# Reshaping a minibinder against a DUF503 protein

The target was a DUF503 domain-containing protein from a Gammaproteobacteria bacterium, and its sequence here may represent a single domain. The binding site spanned a helix, a neighbouring strand and the loop between them.

Target sequence: MESSIHVLLLVLDCHIPHAQSLKQKRAVIKSLVDRLRARLNASVAETGFLDEWQRSVIALSLVSNNRRYLQQQIDIVEQLALASSGGMTVSRIEQHWL

Starting binder, 94 residues: EPPRFTVSAEAEDADGNVARFRLEKKGPGAAPRGVLMVPPGPSEAELRFRVSIDASPADRAEIREFVRSLLRSDDLDPITRRLFERLLEELAAQ

Modelled complex:
Amino acid sequence: MESSIHVLLLVLDCHIPHAQSLKQKRAVIKSLVDRLRARLNASVAETGFLDEWQRSVIALSLVSNNRRYLQQQIDIVEQLALASSGGMTVSRIEQHWL
Amino acid sequence: EPPRFTVSAEAEDADGNVARFRLEKKGPGAAPRGVLMVPPGPSEAELRFRVSIDASPADRAEIREFVRSLLRSDDLDPITRRLFERLLEELAAQ
């Protein structure tokens, strides 16, 4: 069976080792989420460690009929993860093709 | 601000799935920052490796220590382990 539907889930493991409050963490996470939404046509949400100061998981889902297009989007996410600021780092990006 | 050094190492299987590690440092006082992108599932395919290092000889020692610390992780998949090992080999070629 030939499929023209490709769904990609990206999972970003984020660390904010010097966060001094949940409010500070959420501001930094919102900044990354906003940049992801601005650069990508993706559904983006924080999905893990919501009440912890120093960790977060951000998930993105993307759909396309073109797998190579989605591979290019992964490169954009990697670039944004490397450029993250505010004392946050993204250590790991998992790729899940559904 | 431009990074003080940059490193990129990747492994591609026969199906085009890519694992990649990128590492950069923005200044002499900053810790190196790395991002590991992992493919889905284990792969039995032949891997092609590609490594690019833009770093001074002195910075190579710092990169080597950082990569060794990552290899001490107990949850590395086999492809990521081989990627880091290949990167250490390239760093030692100096």
């Amino acid at each position: 069976m030939e499929s023209s539907i490709h769904v990609l889930l990206l999972v970003l493991d984020c660390h904010i080792p010097h966060a001094q409050s949940l409010k500070q963490k959420r501001a930094v996470i919102k900044s990354l989420v906003d940049r992801l939404r601005a650069r990508l046509n993706a559904s983006v949400a924080e999905t893990g460690f919501l009440d912890e100061w120093q960790r977060s998981v951000i998930a993105l889902s993307l759909v396309s009929n073109n797998r190579r297009y989605l591979q290019q989007q992964i490169d954009i996410v990697e670039q944004l993860a490397l450029a993250s600021s505010g004392g946050m780092t993204v250590s790991r990006i998992e790729q899940h093709w559904l | 601000e431009p990074p003080r050094f940059t490193v990129s190492a990747e492994a591609e299987d026969a199906d085009g799935n890519v694992a990649r590690f990128r590492l950069e440092k923005k200044g002499p006082g900053a810790a190196p920052r790395g991002v590991l992108m992992v493919p889905p599932g284990p792969s039995e395919a032949e891997l092609r490796f590609r490594v690019s290092i833009d770093a001074s000889p002195a910075d190579r020692a710092e990169i080597r220590e950082f990569v060794r610390s990552l290899l001490r992780s107990d949850d590395l998949d086999p492809i990521t382990r081989r990627l880091f090992e290949r990167l250490l080999e390239e760093l030692a070629a100096q």

The target's helix presented nonpolar Ile74, Ala81 and Leu82 alongside acidic Asp75 and Glu78, while its strand ran from Thr89 to Trp97. The binder met this surface mainly with its second and third strands.

All structures and binding effects described here were computed, not measured. Each candidate carried one mutation in the binder and was compared with the template, the best design up to that point.

## Aspartate in place of Glu24

With aspartate in place of Glu24, on the binder's second strand, predicted affinity decreased. Both side chains rested against the target's Leu82, so no lost contact explained the result. Aspartate holds its negative charge closer to the backbone and offers less hydrocarbon, which may have made it a poorer neighbour for leucine.

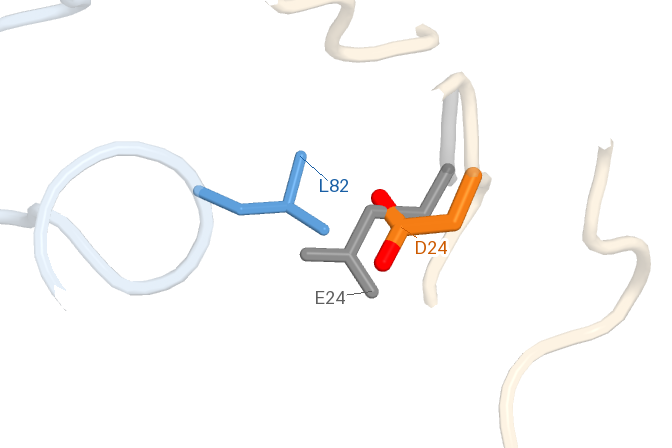
Aspartate in place of binder Glu24, near target Leu82, with the old side chain gray, the new one orange and target residues blue. Here and below, any dashes link polar atoms that lie close in one sampled model; the text counts only contacts that most of the models share.

## Aspartate in place of Leu36

Aspartate in place of Leu36, on the third strand, made the modelled interaction far weaker. The leucine's backbone had hydrogen-bonded to the backbone of target Ser91 and Ile93, pairing the strands of the two proteins. The candidate had no reliable bound pose, leaving its contacts unknown. Aspartate is a poor strand former and may have unsettled that pairing.

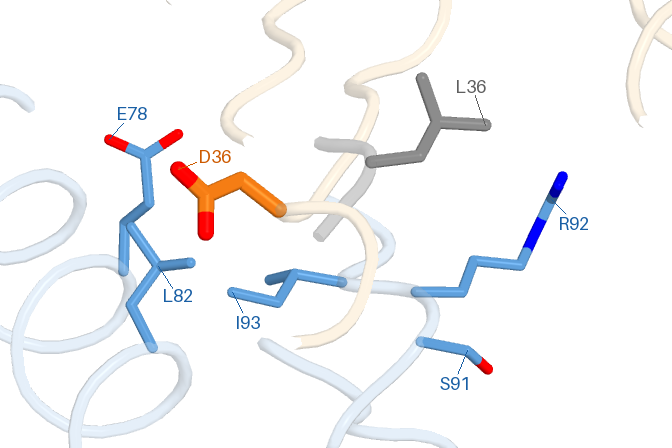
Aspartate in place of Leu36, laid onto the earlier design's pose, with target Glu78, Leu82, Ser91, Arg92 and Ile93.

## Glutamine in place of Glu24

Predicted affinity increased with glutamine in place of Glu24. Glutamine only grazed target Leu82, where glutamate had packed against it, so closer contact was not the explanation. The amide kept the side chain's length while removing its charge, plausibly an advantage beside a helix bearing both nonpolar and acidic residues. This candidate became the template.

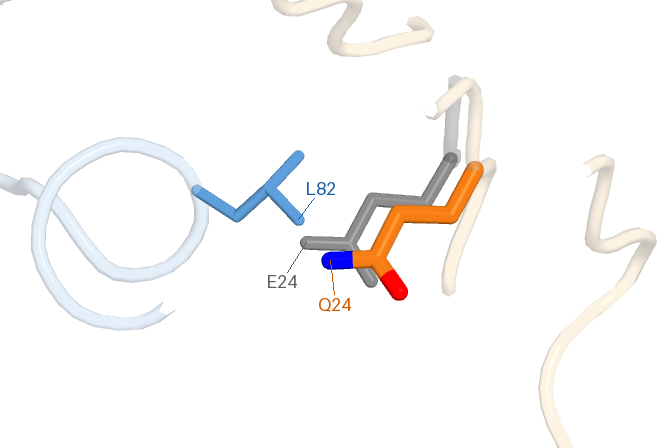
Glutamine in place of Glu24, beside target Leu82.

## Leucine in place of Met37

Leucine in place of Met37, on the third strand, strengthened the modelled interaction. Methionine had lain against target Ile74, Ile93 and Gln95, between helix and strand. Leucine kept these contacts and also met Glu78. Elsewhere, binder Arg33 settled against target Thr89, while binder Arg22 lost its packing and salt bridge with Glu78. Leucine, equally nonpolar but branched and less flexible, may have fitted the space better. The mutation was carried forward.

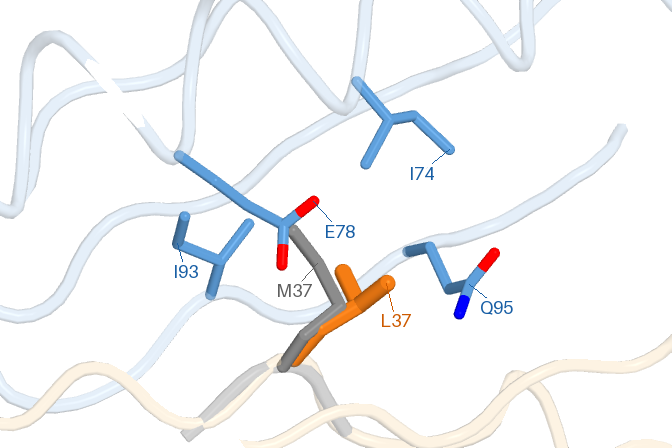
Leucine in place of Met37, among target Ile74, Glu78, Ile93 and Gln95.

## Lysine in place of Arg33

Lysine in place of Arg33, also on the third strand, left predicted affinity about the same. Arginine had hydrogen-bonded to the backbone and side chain of target Ser84 and leaned on Thr89. Lysine kept the Ser84 bonds and exchanged the Thr89 contact for a bond to the Met88 backbone. Either long, positive donor seemed to suit this loop, and the template kept arginine.

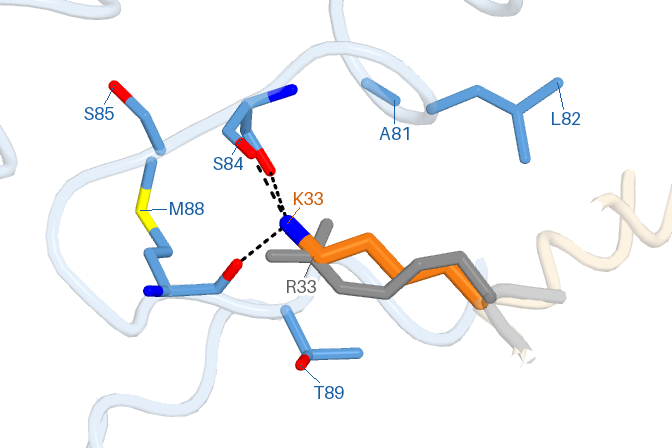
Lysine in place of Arg33, with target Ala81, Leu82, Ser84, Ser85, Met88 and Thr89.

## Arginine in place of Glu85

The modelled interaction hardly changed with arginine in place of Glu85, in the binder's second helix. Neither residue made lasting contact with the target, which probably explains why even a charge reversal mattered so little. The mutation was not kept.

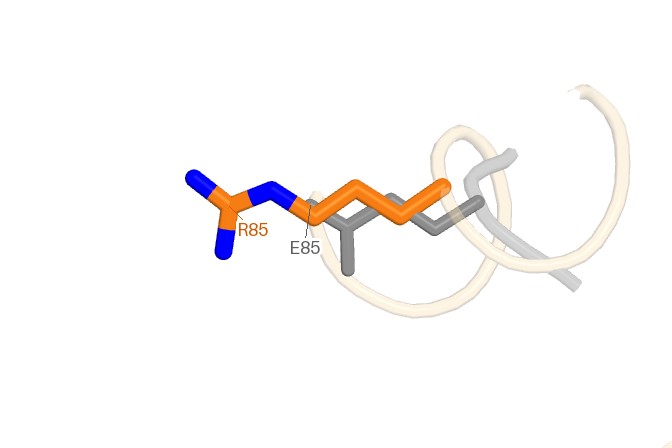
Arginine in place of binder Glu85, with no target residue close enough to draw.

## Threonine in place of Leu37

Threonine in place of Leu37 lowered predicted affinity. It still touched target Ile93 and Gln95, but no longer reached Ile74, and it hydrogen-bonded to Glu78 where leucine had packed against it. Binder Arg22 also recovered its packing and salt bridge with Glu78. These gains apparently could not compensate for a smaller, more polar side chain between the target's isoleucines.

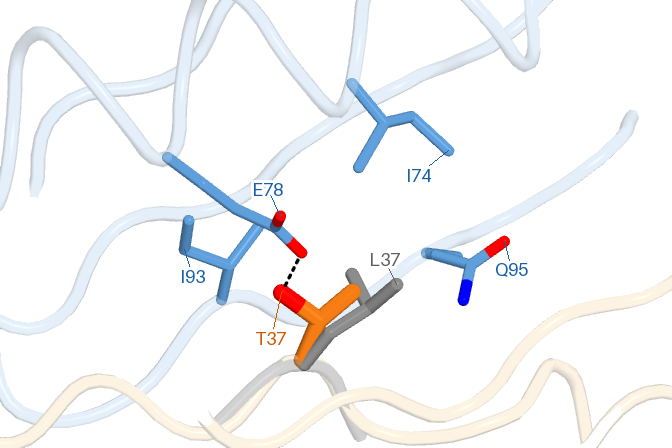
Threonine in place of Leu37, with target Ile74, Glu78, Ile93 and Gln95.

## Glutamine in place of Val38

Glutamine in place of Val38, in the loop after the third strand, had little effect on predicted affinity. Like valine, it packed against target Arg92 and Glu94 and used its backbone to hydrogen-bond to Ile93 and Gln95. Only the packing on Ile93 disappeared. The backbone seemed to matter more here than the side chain, and valine stayed.

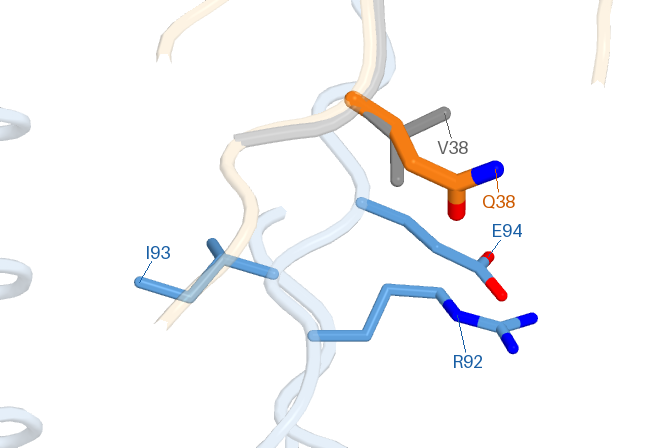
Glutamine in place of Val38, beside target Arg92, Ile93 and Glu94.

## Methionine in place of Val35

With methionine in place of Val35, on the third strand, the modelled interaction was essentially unchanged. Valine had covered target Ala81, Leu82 and Ile93, and methionine extended this to Glu78 and Val90. Target Glu78 also gained packing from binder Arg20 and a salt bridge from binder Arg22. The cost of ordering a flexible side chain may have offset the wider contact. The template retained valine.

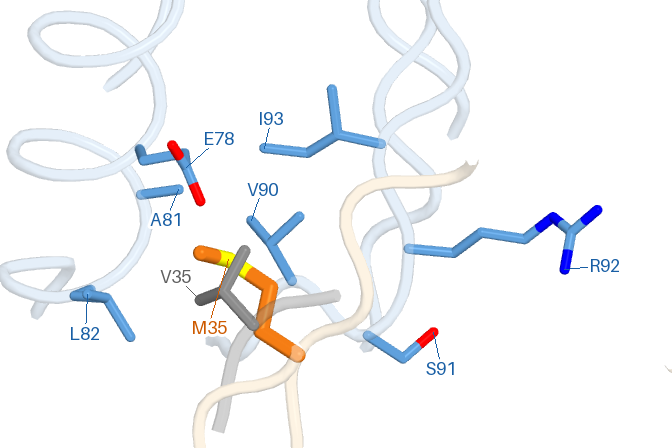
Methionine in place of Val35, with target Glu78, Ala81, Leu82 and Val90 through Ile93.

## Glutamine in place of Leu36

Predicted affinity held steady with glutamine in place of Leu36. The backbone bonds to target Ser91 and Ile93 survived, glutamine added packing against Arg92, and binder Arg20 came to rest on target Glu78. Glutamine is uncharged and fits strands more readily than aspartate, suggesting that this position tolerated polarity provided the pairing held. Leucine remained in the template.

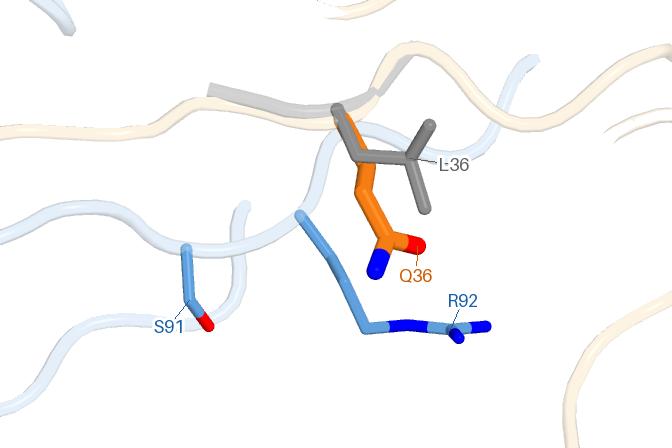
Glutamine in place of Leu36, next to target Ser91 and Arg92.

## Methionine in place of Leu23

Methionine in place of Leu23, on the second strand, made the modelled interaction stronger. Leucine had made no persistent target contact, and methionine merely brushed target Leu82. However, the adjacent binder Arg22 regained its salt bridge with target Glu78. The benefit may have been indirect, with the unbranched side chain letting the strand sit more favorably against the helix. This candidate became the new template.

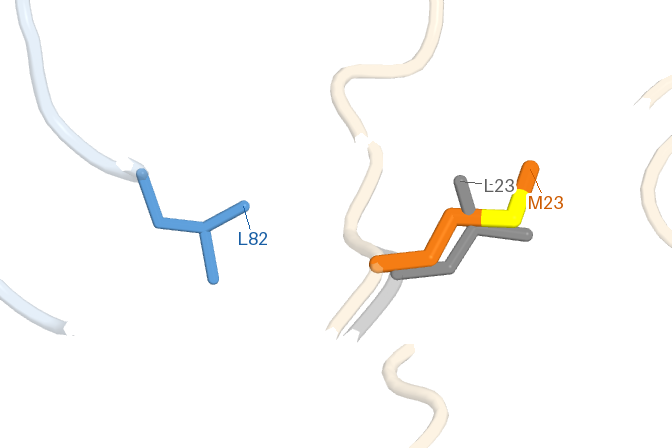
Methionine in place of Leu23, near target Leu82.

## Leucine in place of Phe84

Leucine in place of Phe84, in the binder's second helix, scarcely altered predicted affinity. Neither side chain engaged the target consistently. The salt bridge to target Asp75 passed from binder Arg22 to Arg20, and binder Leu36 met target Arg92. These shifts apparently amounted to an even exchange, and phenylalanine was retained.

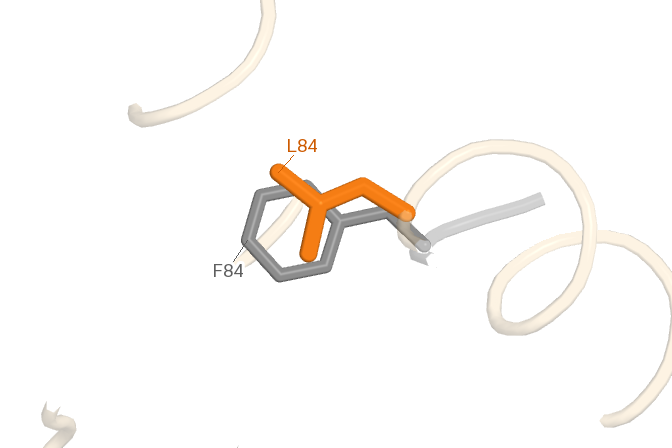
Leucine in place of binder Phe84, with no target residue near enough to show.

## Proline in place of Ser56

The modelled interaction was about as strong with proline in place of Ser56. Proline restricts the backbone, but this binder loop position formed no stable target contact with either residue. Binder Arg20 gained a salt bridge to target Asp75 without evident benefit, and the template stayed as it was.

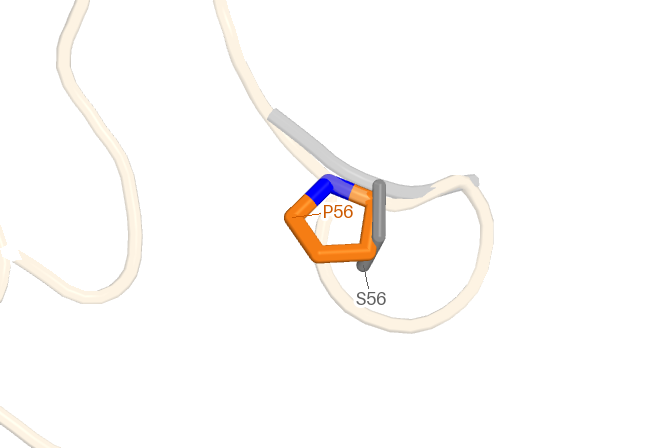
Proline in place of Ser56, with no target residue within drawing range.

## Lysine in place of Arg33, alongside Met23

Lysine in place of Arg33, now on the template containing Met23, again left predicted affinity much as it was. Lysine bonded to the backbone of target Ser84 and Met88, giving up arginine's contacts with the Ser84 side chain and Thr89. Reaching the loop's backbone appeared to be sufficient. Arginine stayed in the template.

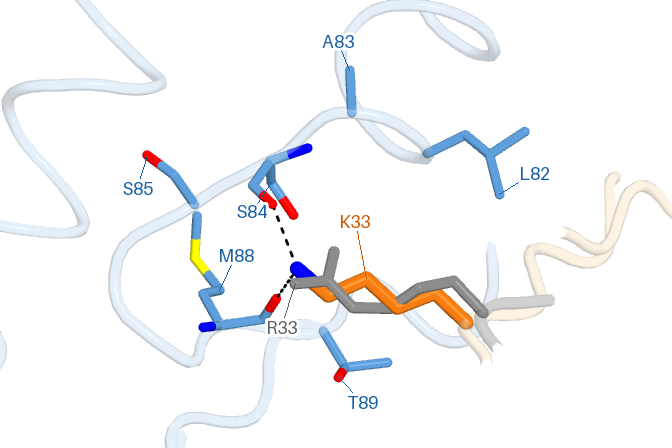
Lysine in place of Arg33, with target Leu82 through Ser85, Met88 and Thr89.

## Histidine in place of Val18

Histidine in place of Val18, on the second strand, weakened the modelled interaction, although the backbone hydrogen bond to target Gln95 persisted. Binder Arg20 took over the salt bridge to target Asp75 from Arg22 and packed on Glu78, while binder Leu37 lost touch with Glu78. The contacts gave no clear cause, but replacing valine, a good strand former, with a bulkier polar ring may have disturbed the binder's sheet.

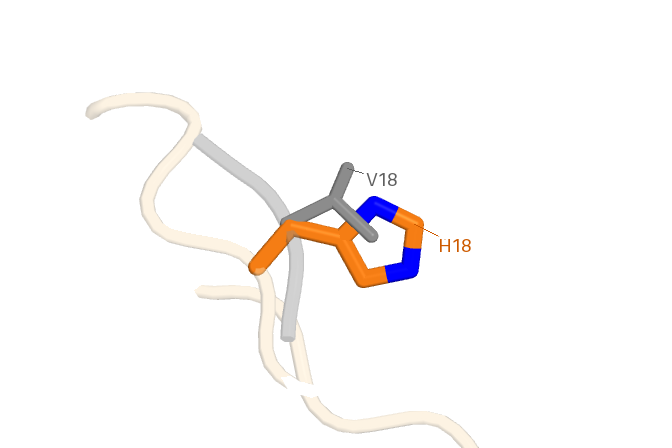
Histidine in place of Val18, with no target residue close enough to appear.

## Tyrosine in place of Arg22

Predicted affinity decreased sharply with tyrosine in place of Arg22, on the second strand. Arginine had formed salt bridges with target Asp75 and Glu78, whereas tyrosine simply packed against Glu78 and Leu82. Binder Arg20 picked up Asp75, but binder Asn17 lost its hydrogen bond to target Arg67. A neutral ring was probably a poor substitute for positive charge opposite this acidic patch.

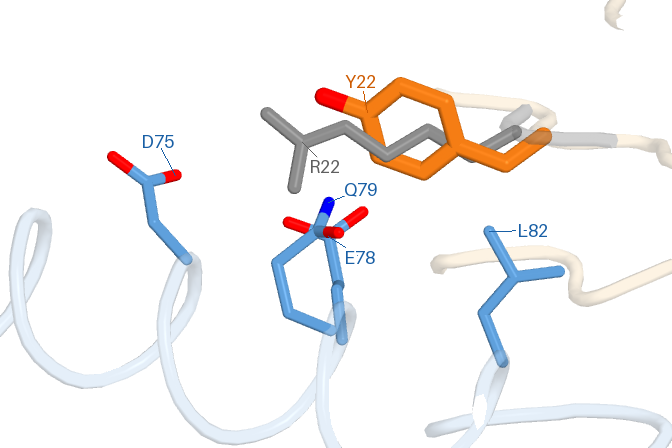
Tyrosine in place of Arg22, facing target Asp75, Glu78, Gln79 and Leu82.

## Methionine in place of Leu37

Methionine in place of Leu37 restored the starting residue and made the modelled interaction much weaker. Both side chains contacted target Ile74, Glu78, Ile93 and Gln95, and the salt bridge to Asp75 moved from binder Arg22 to Arg20. The contacts did not explain so large a loss. Together with the earlier mutations here, the result suggested that leucine's shape mattered more than which residues it touched.

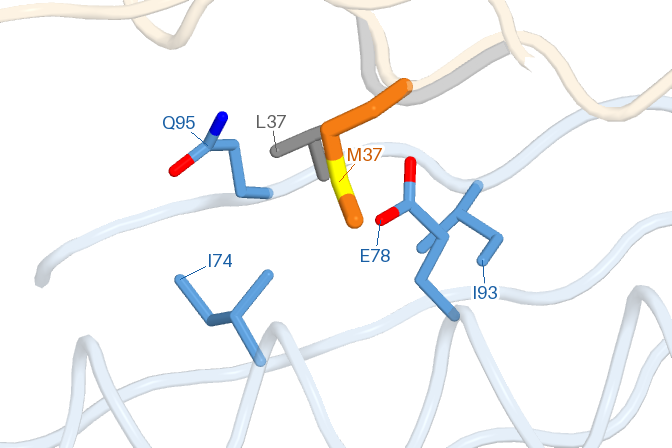
Methionine in place of Leu37, among target Ile74, Glu78, Ile93 and Gln95.

## Isoleucine in place of Met23

With isoleucine in place of Met23, predicted affinity fell. Methionine's light touch on target Leu82 disappeared, although binder Arg22 now packed against that residue. Both leucine and isoleucine had fared worse than methionine here, consistent with a preference for a long, unbranched side chain, though such faint contact left the reason uncertain.

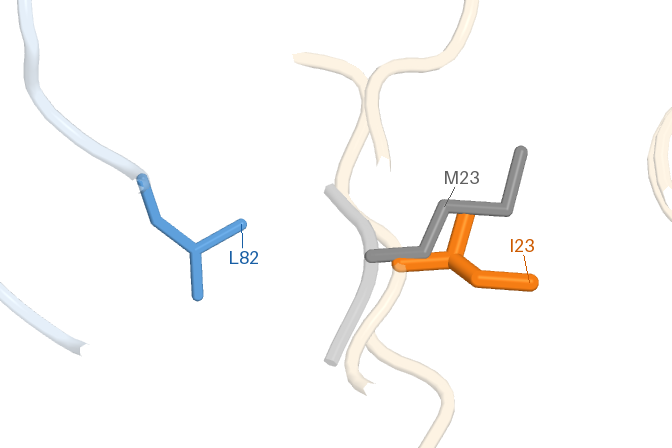
Isoleucine in place of Met23, near target Leu82.

## The final design

The best design overall carried methionine in place of Leu23, glutamine in place of Glu24 and leucine in place of Met37. Its predicted affinity was far higher than that of the starting binder, and its interface was modelled with confidence.

Final sequence: EPPRFTVSAEAEDADGNVARFRMQKKGPGAAPRGVLLVPPGPSEAELRFRVSIDASPADRAEIREFVRSLLRSDDLDPITRRLFERLLEELAAQ

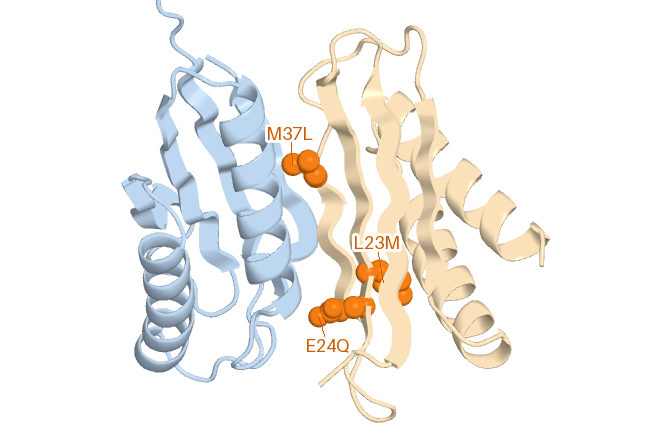
The final complex, with the target pale blue, the binder pale orange and the side chains that differ from the start as orange spheres.

## What the predictions favored at this site

The predictions favored a binder that paired with the target's strand through the backbone of binder residues 36 and 38. Glutamine was tolerated at either position, but aspartate at 36 was highly unfavorable. Beside this pairing, nonpolar side chains covered the junction of the target's helix and strand. Binder position 35 accepted valine or methionine, whereas 37 favored leucine over both methionine and threonine.

Opposite the target's helix, the models preferred arginine to tyrosine at binder position 22, facing Asp75 and Glu78, with binder Arg20 nearby. They favored methionine over the branched alternatives at 23, and neutral glutamine over either acid at 24. Valine was preferable to histidine at 18, and either arginine or lysine at 33 served the target's loop.

Binder Gly16, Asn17 and Pro40 completed the interface, meeting target Gln71, Arg67 and Trp97 respectively, but were never varied. The mutations at binder positions 56, 84 and 85, away from the target, offered no predicted gain.